# Side-chain changes in an antibody Fv modelled against a lipoprotein

The target was a lipoprotein, possibly a single domain of it. Its site comprised several strands and the adjoining C-terminal tail.

Target sequence: MRWSFFGLVGLMSLSAAAPMASAAEDYAVLIISRERLEVPTNCEIGLYIQDQLAGRLFQEQSTSFNLPAGNVSLRLKLLPGQSPGCLPGLLAPPAQNITLKVGDVRKLRIAQGPEGMYLKPAALEY

Starting Fv: VH: QVQLVQSGAEVKKPGSSVKVSCKASGGSFSNKIIHWVRQAPGQGLEWMGEILPRSGRTDYNQRFKGRVTITADESTSTAYMELSSLRSEDTAVYYCARNEGPETDLAFDIWGQGTLVTVSS VL: DIVMTQTPLSLSVTPGQPASISCRSSQSVLFSNIVNLLHWYLQKPGQSPQLLIYEASNRFSGVPDRFSGSGSGTDFTLKISRVEAEDVGVYYCMQSLEKPYTFGQGTKLEIK

Predicted complex (target, then binder):
Amino acid sequence: MRWSFFGLVGLMSLSAAAPMASAAEDYAVLIISRERLEVPTNCEIGLYIQDQLAGRLFQEQSTSFNLPAGNVSLRLKLLPGQSPGCLPGLLAPPAQNITLKVGDVRKLRIAQGPEGMYLKPAALEY
Amino acid sequence: QVQLVQSGAEVKKPGSSVKVSCKASGGSFSNKIIHWVRQAPGQGLEWMGEILPRSGRTDYNQRFKGRVTITADESTSTAYMELSSLRSEDTAVYYCARNEGPETDLAFDIWGQGTLVTVSS
Amino acid sequence: DIVMTQTPLSLSVTPGQPASISCRSSQSVLFSNIVNLLHWYLQKPGQSPQLLIYEASNRFSGVPDRFSGSGSGTDFTLKISRVEAEDVGVYYCMQSLEKPYTFGQGTKLEIK
């Protein structure tokens, strides 16, 4: 498997290929969840990993990513064009950095704070 | 609102085992992690471990290495903590705890009433 | 393990006066420069612990506004602006950034 040529599955016009880990044991698993009504907008929330759009989340959705170990930059933005009034938020929260180790399984939950959306640690529920 | 109701006090001899129950009533059970915390007389709180009832996944404080077993029964909405090879220093009140809402996901906003386990020689 | 250290271990307060309790962690409990996974509990005499403050500064539902939490990283403070008789008990801080979750040794609050 040539991981350097692996494209990111998603929106073709907005997607950039994220590097896939070589060999199954060389990665961490990151799980991102959007819980019901914690962030009550009808808009999709875009998850940016290393400044690239990696996923889109509606209410009650979760998605997972296999990522290389190391520092990972995460950012959340509202995505345009899905519903009326879905403009990128007035407050773009700063990127959050986390450090992943090989074999980590990390769950983060989207939450709403005074300065906008952010990610916080969550219990694994499977 | 969920309540956690624990089994009654127990008196045990050194070397035996105890199994404390924690029943959730008035709400969901299977998708919330149940934690166990103990408090020796006149001492502070000590986290023992946790279980997610739906999967049976557990994590333990290594201080109890091999002596603690946490289980759950979805059909009765009941979690169990079993402590084996009891010693006098295991005399404590044992609590179960969990969160209710997602904002307190890694905190404990619901506690059982506690179960006193006395280990006497 | 992350060690949580509370000071003072005991305090006596005249009713209506403020109280302040410190909690220090051996490592930062700040997740991603945004969220402090530091919580405060009160155990009243003969009762189970009850949550007061979660994530350093958020009052839990039903907690009077005379309770406040502050701090970040390794240093945290619980304040009671005007101590009342019902505030008697032992206060604990807890971190949940990494397992095992750990508590401070407790601070006993008494009324003078």

All structures and binding outcomes were computed predictions, and none was measured. Binder residues carry the prefix H: (heavy chain) or L: (light chain) and are numbered sequentially along each chain; unprefixed residues belong to the target.

Initially, CDR-L1 lay against Gln96, Ile98, Leu108, Tyr118, Lys120 and Pro121. H:Asp105 paired with Arg109 and L:Glu55 with Lys120, while H:Ile33 and H:Leu52 met the tail. Each variant was made from, and compared with, the current lead.

## L:serine 32 to threonine

Changing L:serine 32 to threonine in CDR-L1 gave a predicted better binder than the starting design. Serine had hydrogen-bonded to the Asn97 backbone, whereas threonine hydrogen-bonded to Gln96 and packed against it, plausibly helped by its extra methyl group. H:Leu106 also gained contact with Ala122. The change was carried forward.

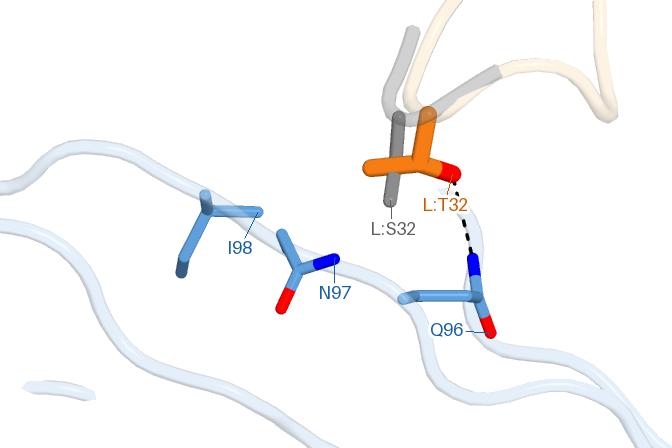
L:serine 32 (gray) to threonine (orange), with target residues Gln96, Asn97 and Ile98 in blue. Dashes in these pictures mark polar contacts in a single prediction; the text goes by what most predictions agree on, which may be fewer bonds.

## H:leucine 106 to tryptophan

With H:leucine 106 changed to tryptophan in CDR-H3, the Fv was predicted to bind far less readily. Leucine had rested on Pro121, Ala122 and Ala123, and the variant could not be placed reliably. The indole may have been too bulky to fit against these small residues. Leucine was retained.

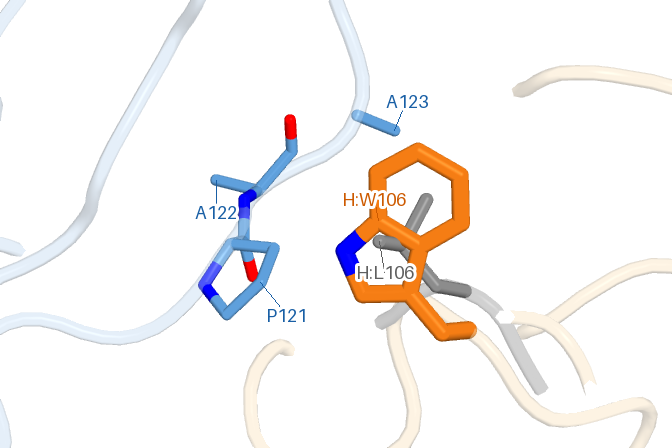
H:leucine 106 to tryptophan, with Pro121, Ala122 and Ala123.

## H:leucine 106 to tyrosine

For H:leucine 106 to tyrosine, predicted binding was greatly weakened relative to the current lead. Again, no dependable pose replaced the packing on Pro121 through Ala123. Together, the two variants suggested that this stretch accommodated an aliphatic side chain better than a large aromatic one, and leucine stayed.

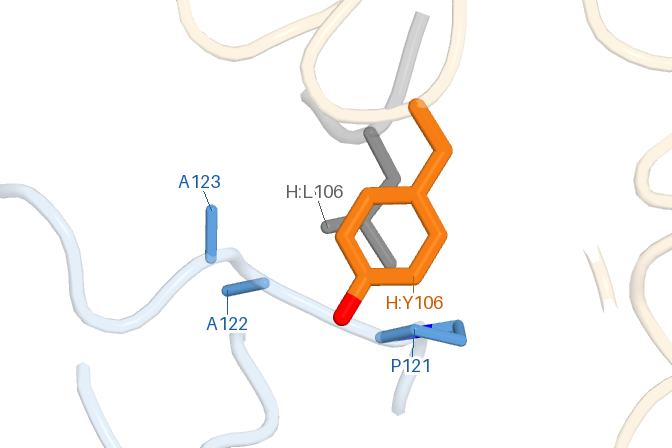
H:leucine 106 to tyrosine, with Pro121, Ala122 and Ala123.

## L:phenylalanine 31 to serine

Changing L:phenylalanine 31 to serine within CDR-L1 disfavored modelled binding. The ring had covered Ile98, Leu108, Lys120 and Pro121, but serine only grazed Pro121, and H:Ile33 lost Ala123. New contacts from L:Thr32 to Leu108, L:Asn33 to Asn97 and H:Arg57 to the Leu124 backbone apparently could not replace that hydrophobic packing. The change was dropped.

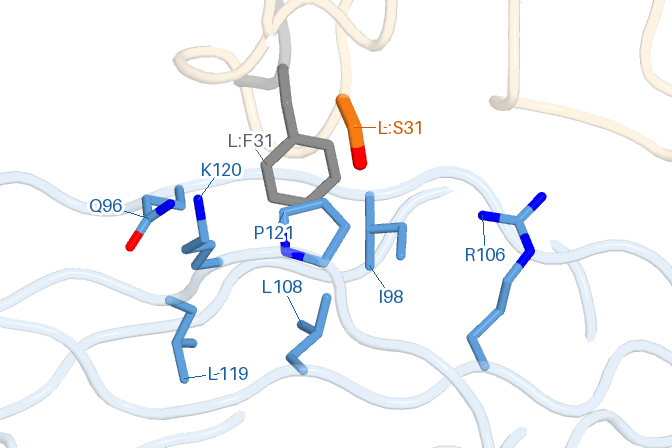
L:phenylalanine 31 to serine, with target residues including Ile98, Leu108, Lys120 and Pro121.

## H:proline 102 to serine

When H:proline 102 to serine was modelled in CDR-H3, binding appeared essentially unaffected. Both residues hydrogen-bonded to Arg109 through their backbone, an interaction that requires no particular side chain. The proline ring therefore seemed dispensable, but serine offered no clear advantage and was not adopted.

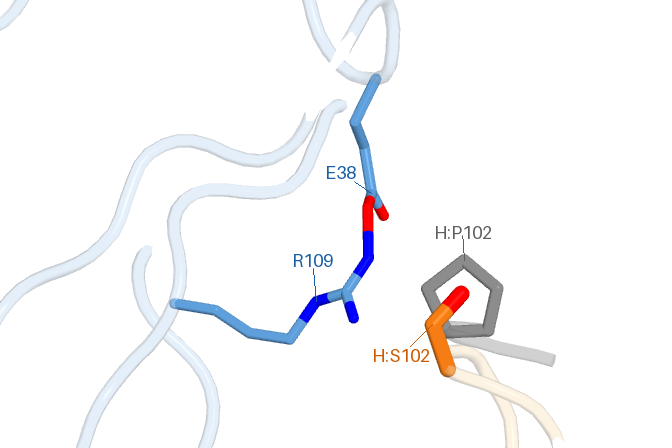
H:proline 102 to serine, with Glu38 and Arg109.

## L:phenylalanine 31 to tryptophan

Changing L:phenylalanine 31 to tryptophan gave a predicted poorer binder than the current lead. Tryptophan preserved the contacts with Ile98, Leu108, Lys120 and Pro121 and added Leu119, so the contacts alone did not explain the decline. The larger ring may have fitted less comfortably. Phenylalanine was kept.

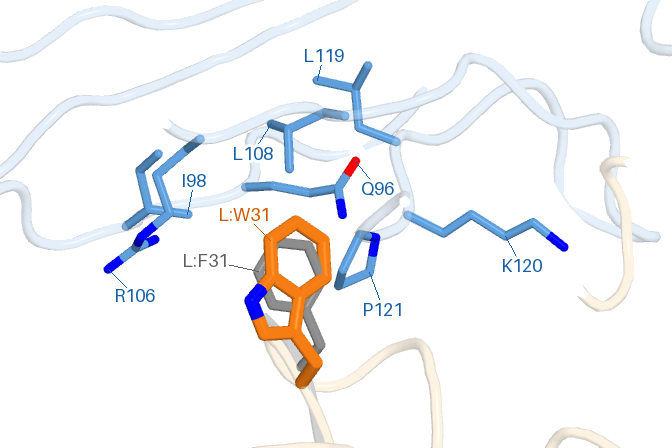
L:phenylalanine 31 to tryptophan, with target residues including Ile98, Leu108 and Leu119.

## L:phenylalanine 31 to leucine

With L:phenylalanine 31 changed to leucine, the Fv was expected to bind far less readily. No reliable pose emerged to show whether leucine reached the patch around Ile98 and Leu108. Alongside serine and tryptophan, this implied that the size and flat shape of phenylalanine mattered beyond hydrophobicity alone. The current lead stood.

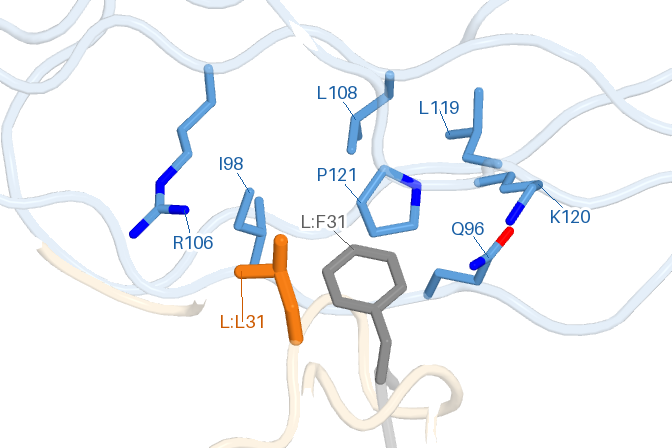
L:phenylalanine 31 to leucine, with target residues including Ile98, Leu108 and Pro121.

## L:isoleucine 34 to glycine

For L:isoleucine 34 to glycine in CDR-L1, computed binding was weakened. Isoleucine had packed against Gln96 and Tyr118, and the variant's placement was uncertain. Removing the side chain presumably sacrificed that packing and may also have loosened the loop. Isoleucine was retained.

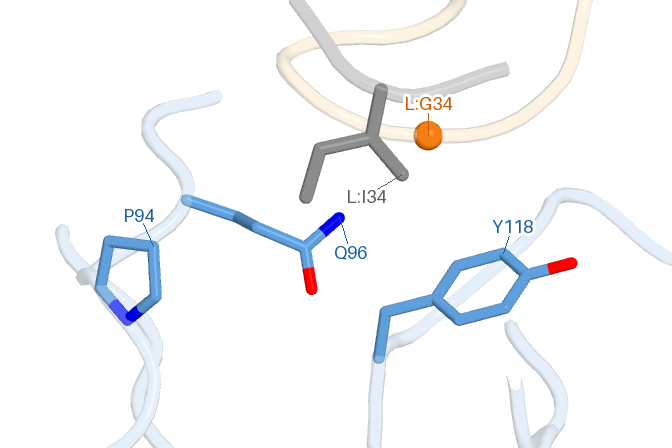
L:isoleucine 34 to glycine, with Pro94, Gln96 and Tyr118.

## H:proline 102 to lysine

Changing H:proline 102 to lysine within CDR-H3 favored predicted binding. Lysine kept the backbone hydrogen bond to Arg109 and added a salt bridge with Glu35, although H:Asp105 lost its hydrogen bond to the Ala123 backbone. Since serine had been neutral, the gain probably came from the long, positively charged side chain. This variant became the current lead.

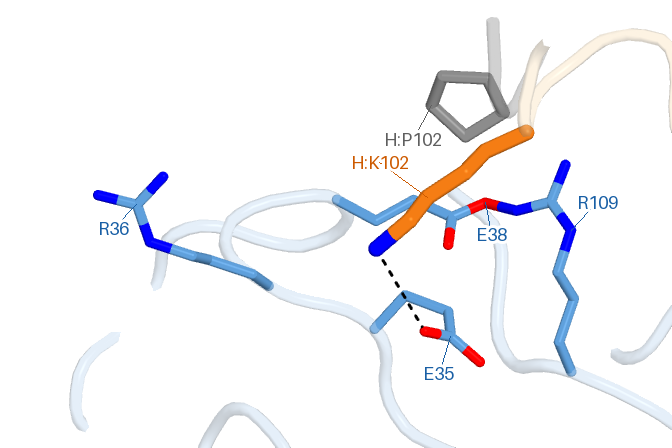
H:proline 102 to lysine, with Glu35, Arg36, Glu38 and Arg109.

## H:aspartate 105 to threonine

When H:aspartate 105 to threonine was modelled in CDR-H3, it appeared to impair binding. Aspartate had formed salt bridges with Arg109 and Lys120, whereas neutral threonine kept only the packing on Ala122. The lost charge pairing probably outweighed a contact gained between L:Val35 and Tyr118. The change was discarded.

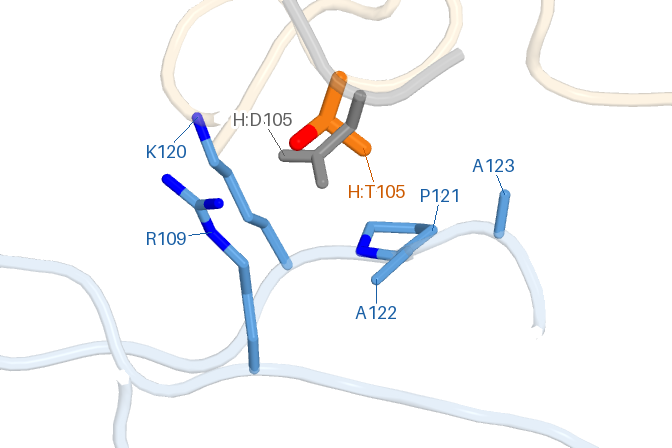
H:aspartate 105 to threonine, with target residues including Arg109, Lys120 and Ala122.

## H:leucine 52 to phenylalanine

Changing H:leucine 52 to phenylalanine in CDR-H2 gave a binder predicted to be roughly on par with the current lead. Leucine had touched Leu124, Glu125 and Tyr126; phenylalanine gave up Leu124, while H:Asp105 gained Pro121. Extra bulk brought no evident benefit, and the change was not carried forward.

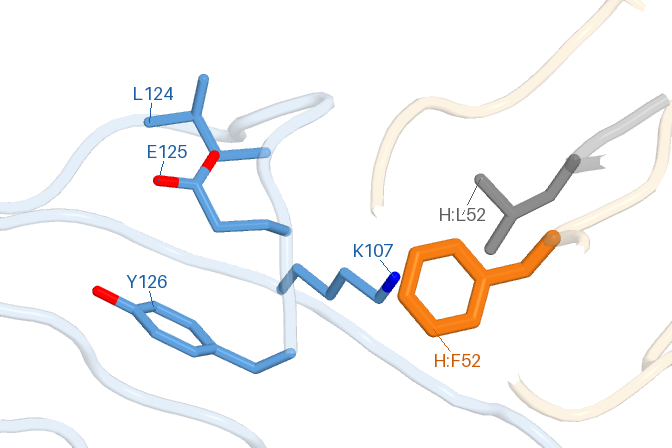
H:leucine 52 to phenylalanine, with Lys107, Leu124, Glu125 and Tyr126.

## H:leucine 52 to valine

With H:leucine 52 changed to valine, the Fv was predicted to bind more readily. Valine retained Glu125 but no longer reached Leu124 or Tyr126, so the contacts did not account for the gain. A compact, beta-branched residue may have suited the local backbone better than leucine or phenylalanine. Valine was adopted.

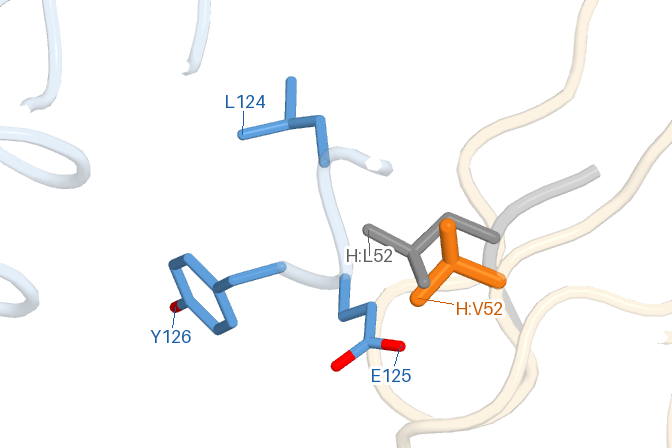
H:leucine 52 to valine, with Leu124, Glu125 and Tyr126.

## L:threonine 32 to serine

For the reversion of L:threonine 32 to serine, predicted binding was weakened. Serine kept the hydrogen bond to Gln96 and regained the one to the Asn97 backbone, but no longer packed against Gln96. This supported the inference that threonine's methyl group was worth more here than additional hydrogen bonding. Threonine stayed.

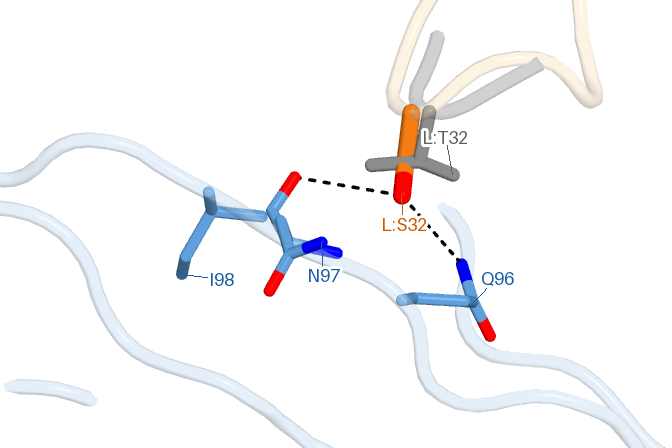
L:threonine 32 to serine, with Gln96, Asn97 and Ile98.

## H:aspartate 105 to phenylalanine

Changing H:aspartate 105 to phenylalanine strongly disfavored modelled binding. In the current lead, aspartate paired with Arg109, lay against Ala122 and Ala123, and hydrogen-bonded to the Ala123 backbone. The variant had no trustworthy pose. Like threonine, phenylalanine removed the negative charge, and its bulk probably compounded the loss. Aspartate was kept.

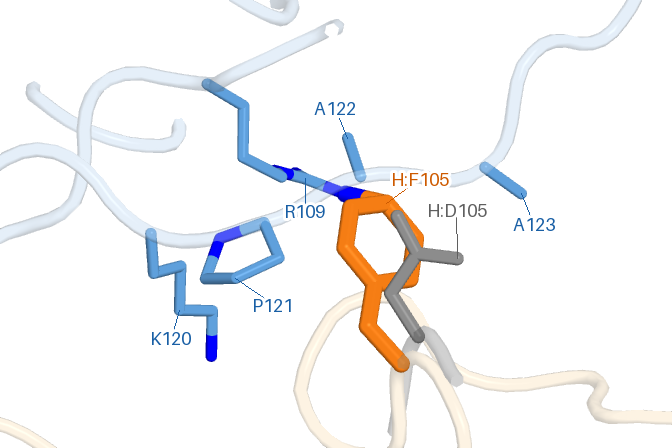
H:aspartate 105 to phenylalanine, with target residues including Arg109, Ala122 and Ala123.

## H:serine 55 to tyrosine and H:glutamate 103 to lysine

When H:serine 55 to tyrosine (CDR-H2) and H:glutamate 103 to lysine (CDR-H3) were modelled together, they appeared to enhance binding. Serine had only brushed Tyr126, whereas tyrosine packed on hydrophobic Val105 and Leu124. Glutamate's backbone hydrogen bond to Lys120 gave way to glancing lysine contacts with Glu38, Arg109 and Lys120.

The pose also shifted. H:Ser28 hydrogen-bonded to Glu125 and H:Lys32 to that residue's backbone, and H:Val52 reached Leu124. H:Lys102 lost its bond to Arg109, and H:Leu106 left Ala122 and Ala123. The new aromatic packing may have helped, but neither change was tested alone. Both were carried forward.

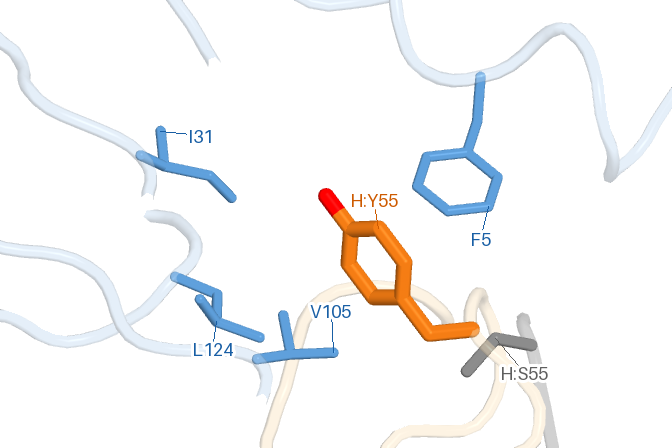
H:serine 55 to tyrosine, with Phe5, Ile31, Val105 and Leu124, and the old binder superimposed on the new pose.

## H:serine 28 to arginine

Changing H:serine 28 to arginine in CDR-H1 gave a predicted better binder than the current lead. Serine's hydrogen bond to Glu125 disappeared and arginine made no persistent target contact, so the benefit was presumably indirect. Backbone-to-backbone hydrogen bonds formed from H:Asn31 to Tyr126 and from H:Ile33 to Leu124, and H:Lys32 traded its bond to Glu125 for packing on Ala123. Meanwhile, H:Lys102 lost contact with Tyr126, and H:Asp105 its bond to Ala123. The change was kept.

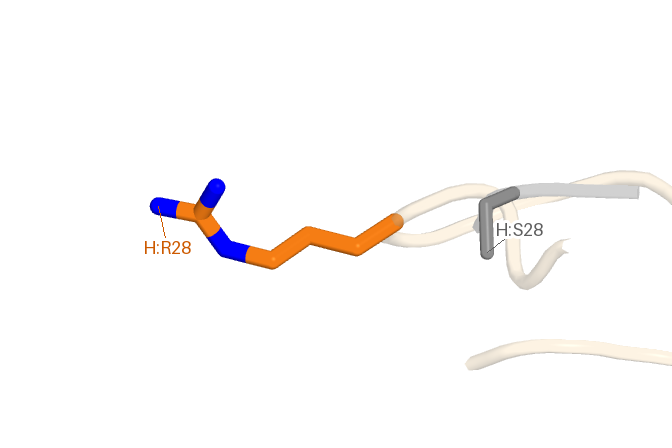
H:serine 28 to arginine, with the old binder superimposed on the new pose and no target residue near enough to draw.

## The resulting design

This last variant was the best overall, with a confidently modelled interface and far better predicted binding than the start. It carried L:Thr32, H:Arg28, H:Val52, H:Tyr55, H:Lys102 and H:Lys103.

Final Fv: VH: QVQLVQSGAEVKKPGSSVKVSCKASGGRFSNKIIHWVRQAPGQGLEWMGEIVPRYGRTDYNQRFKGRVTITADESTSTAYMELSSLRSEDTAVYYCARNEGKKTDLAFDIWGQGTLVTVSS VL: DIVMTQTPLSLSVTPGQPASISCRSSQSVLFTNIVNLLHWYLQKPGQSPQLLIYEASNRFSGVPDRFSGSGSGTDFTLKISRVEAEDVGVYYCMQSLEKPYTFGQGTKLEIK

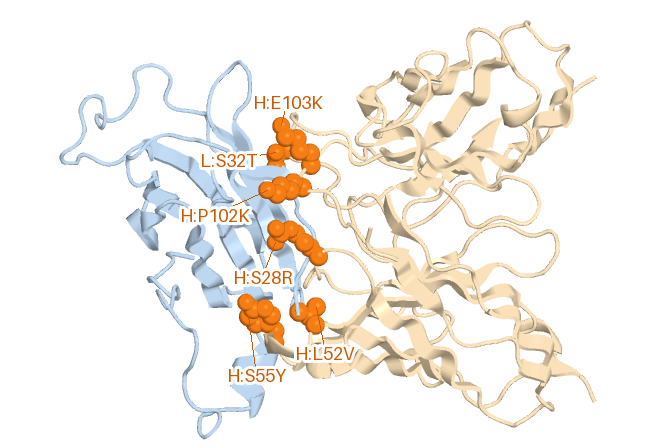
The final complex, with the target in pale blue, the binder in pale orange and the changed side chains as orange spheres.

## What the predictions favored

Against the strands, the predictions favored closely fitted CDR-L1 side chains: L:Phe31 on Ile98, Leu108, Lys120 and Pro121; L:Thr32 both packing and hydrogen-bonding at Gln96; and L:Ile34 on Gln96 and Tyr118. In CDR-H3, they favored acidic H:Asp105 facing Arg109 and Lys120, and aliphatic H:Leu106 beside Pro121. L:Glu55 also paired with Lys120 but was never varied.

The target's tail was finally held by CDR-H1 backbone hydrogen bonds and heavy-chain packing around Tyr126, while H:Tyr55, tested only alongside H:Lys103, covered Val29, Ile31 and Val105. Compact H:Val52 and basic H:Lys102 and H:Arg28 were each favored when introduced, although none was a steady contact in the final model.

The predictions argued against large aromatics at H:106, loss of the charge at H:105, glycine at L:34, serine at L:32, and smaller or larger replacements for L:Phe31. Shape and charge matching appeared to be better guides than simply adding contacts.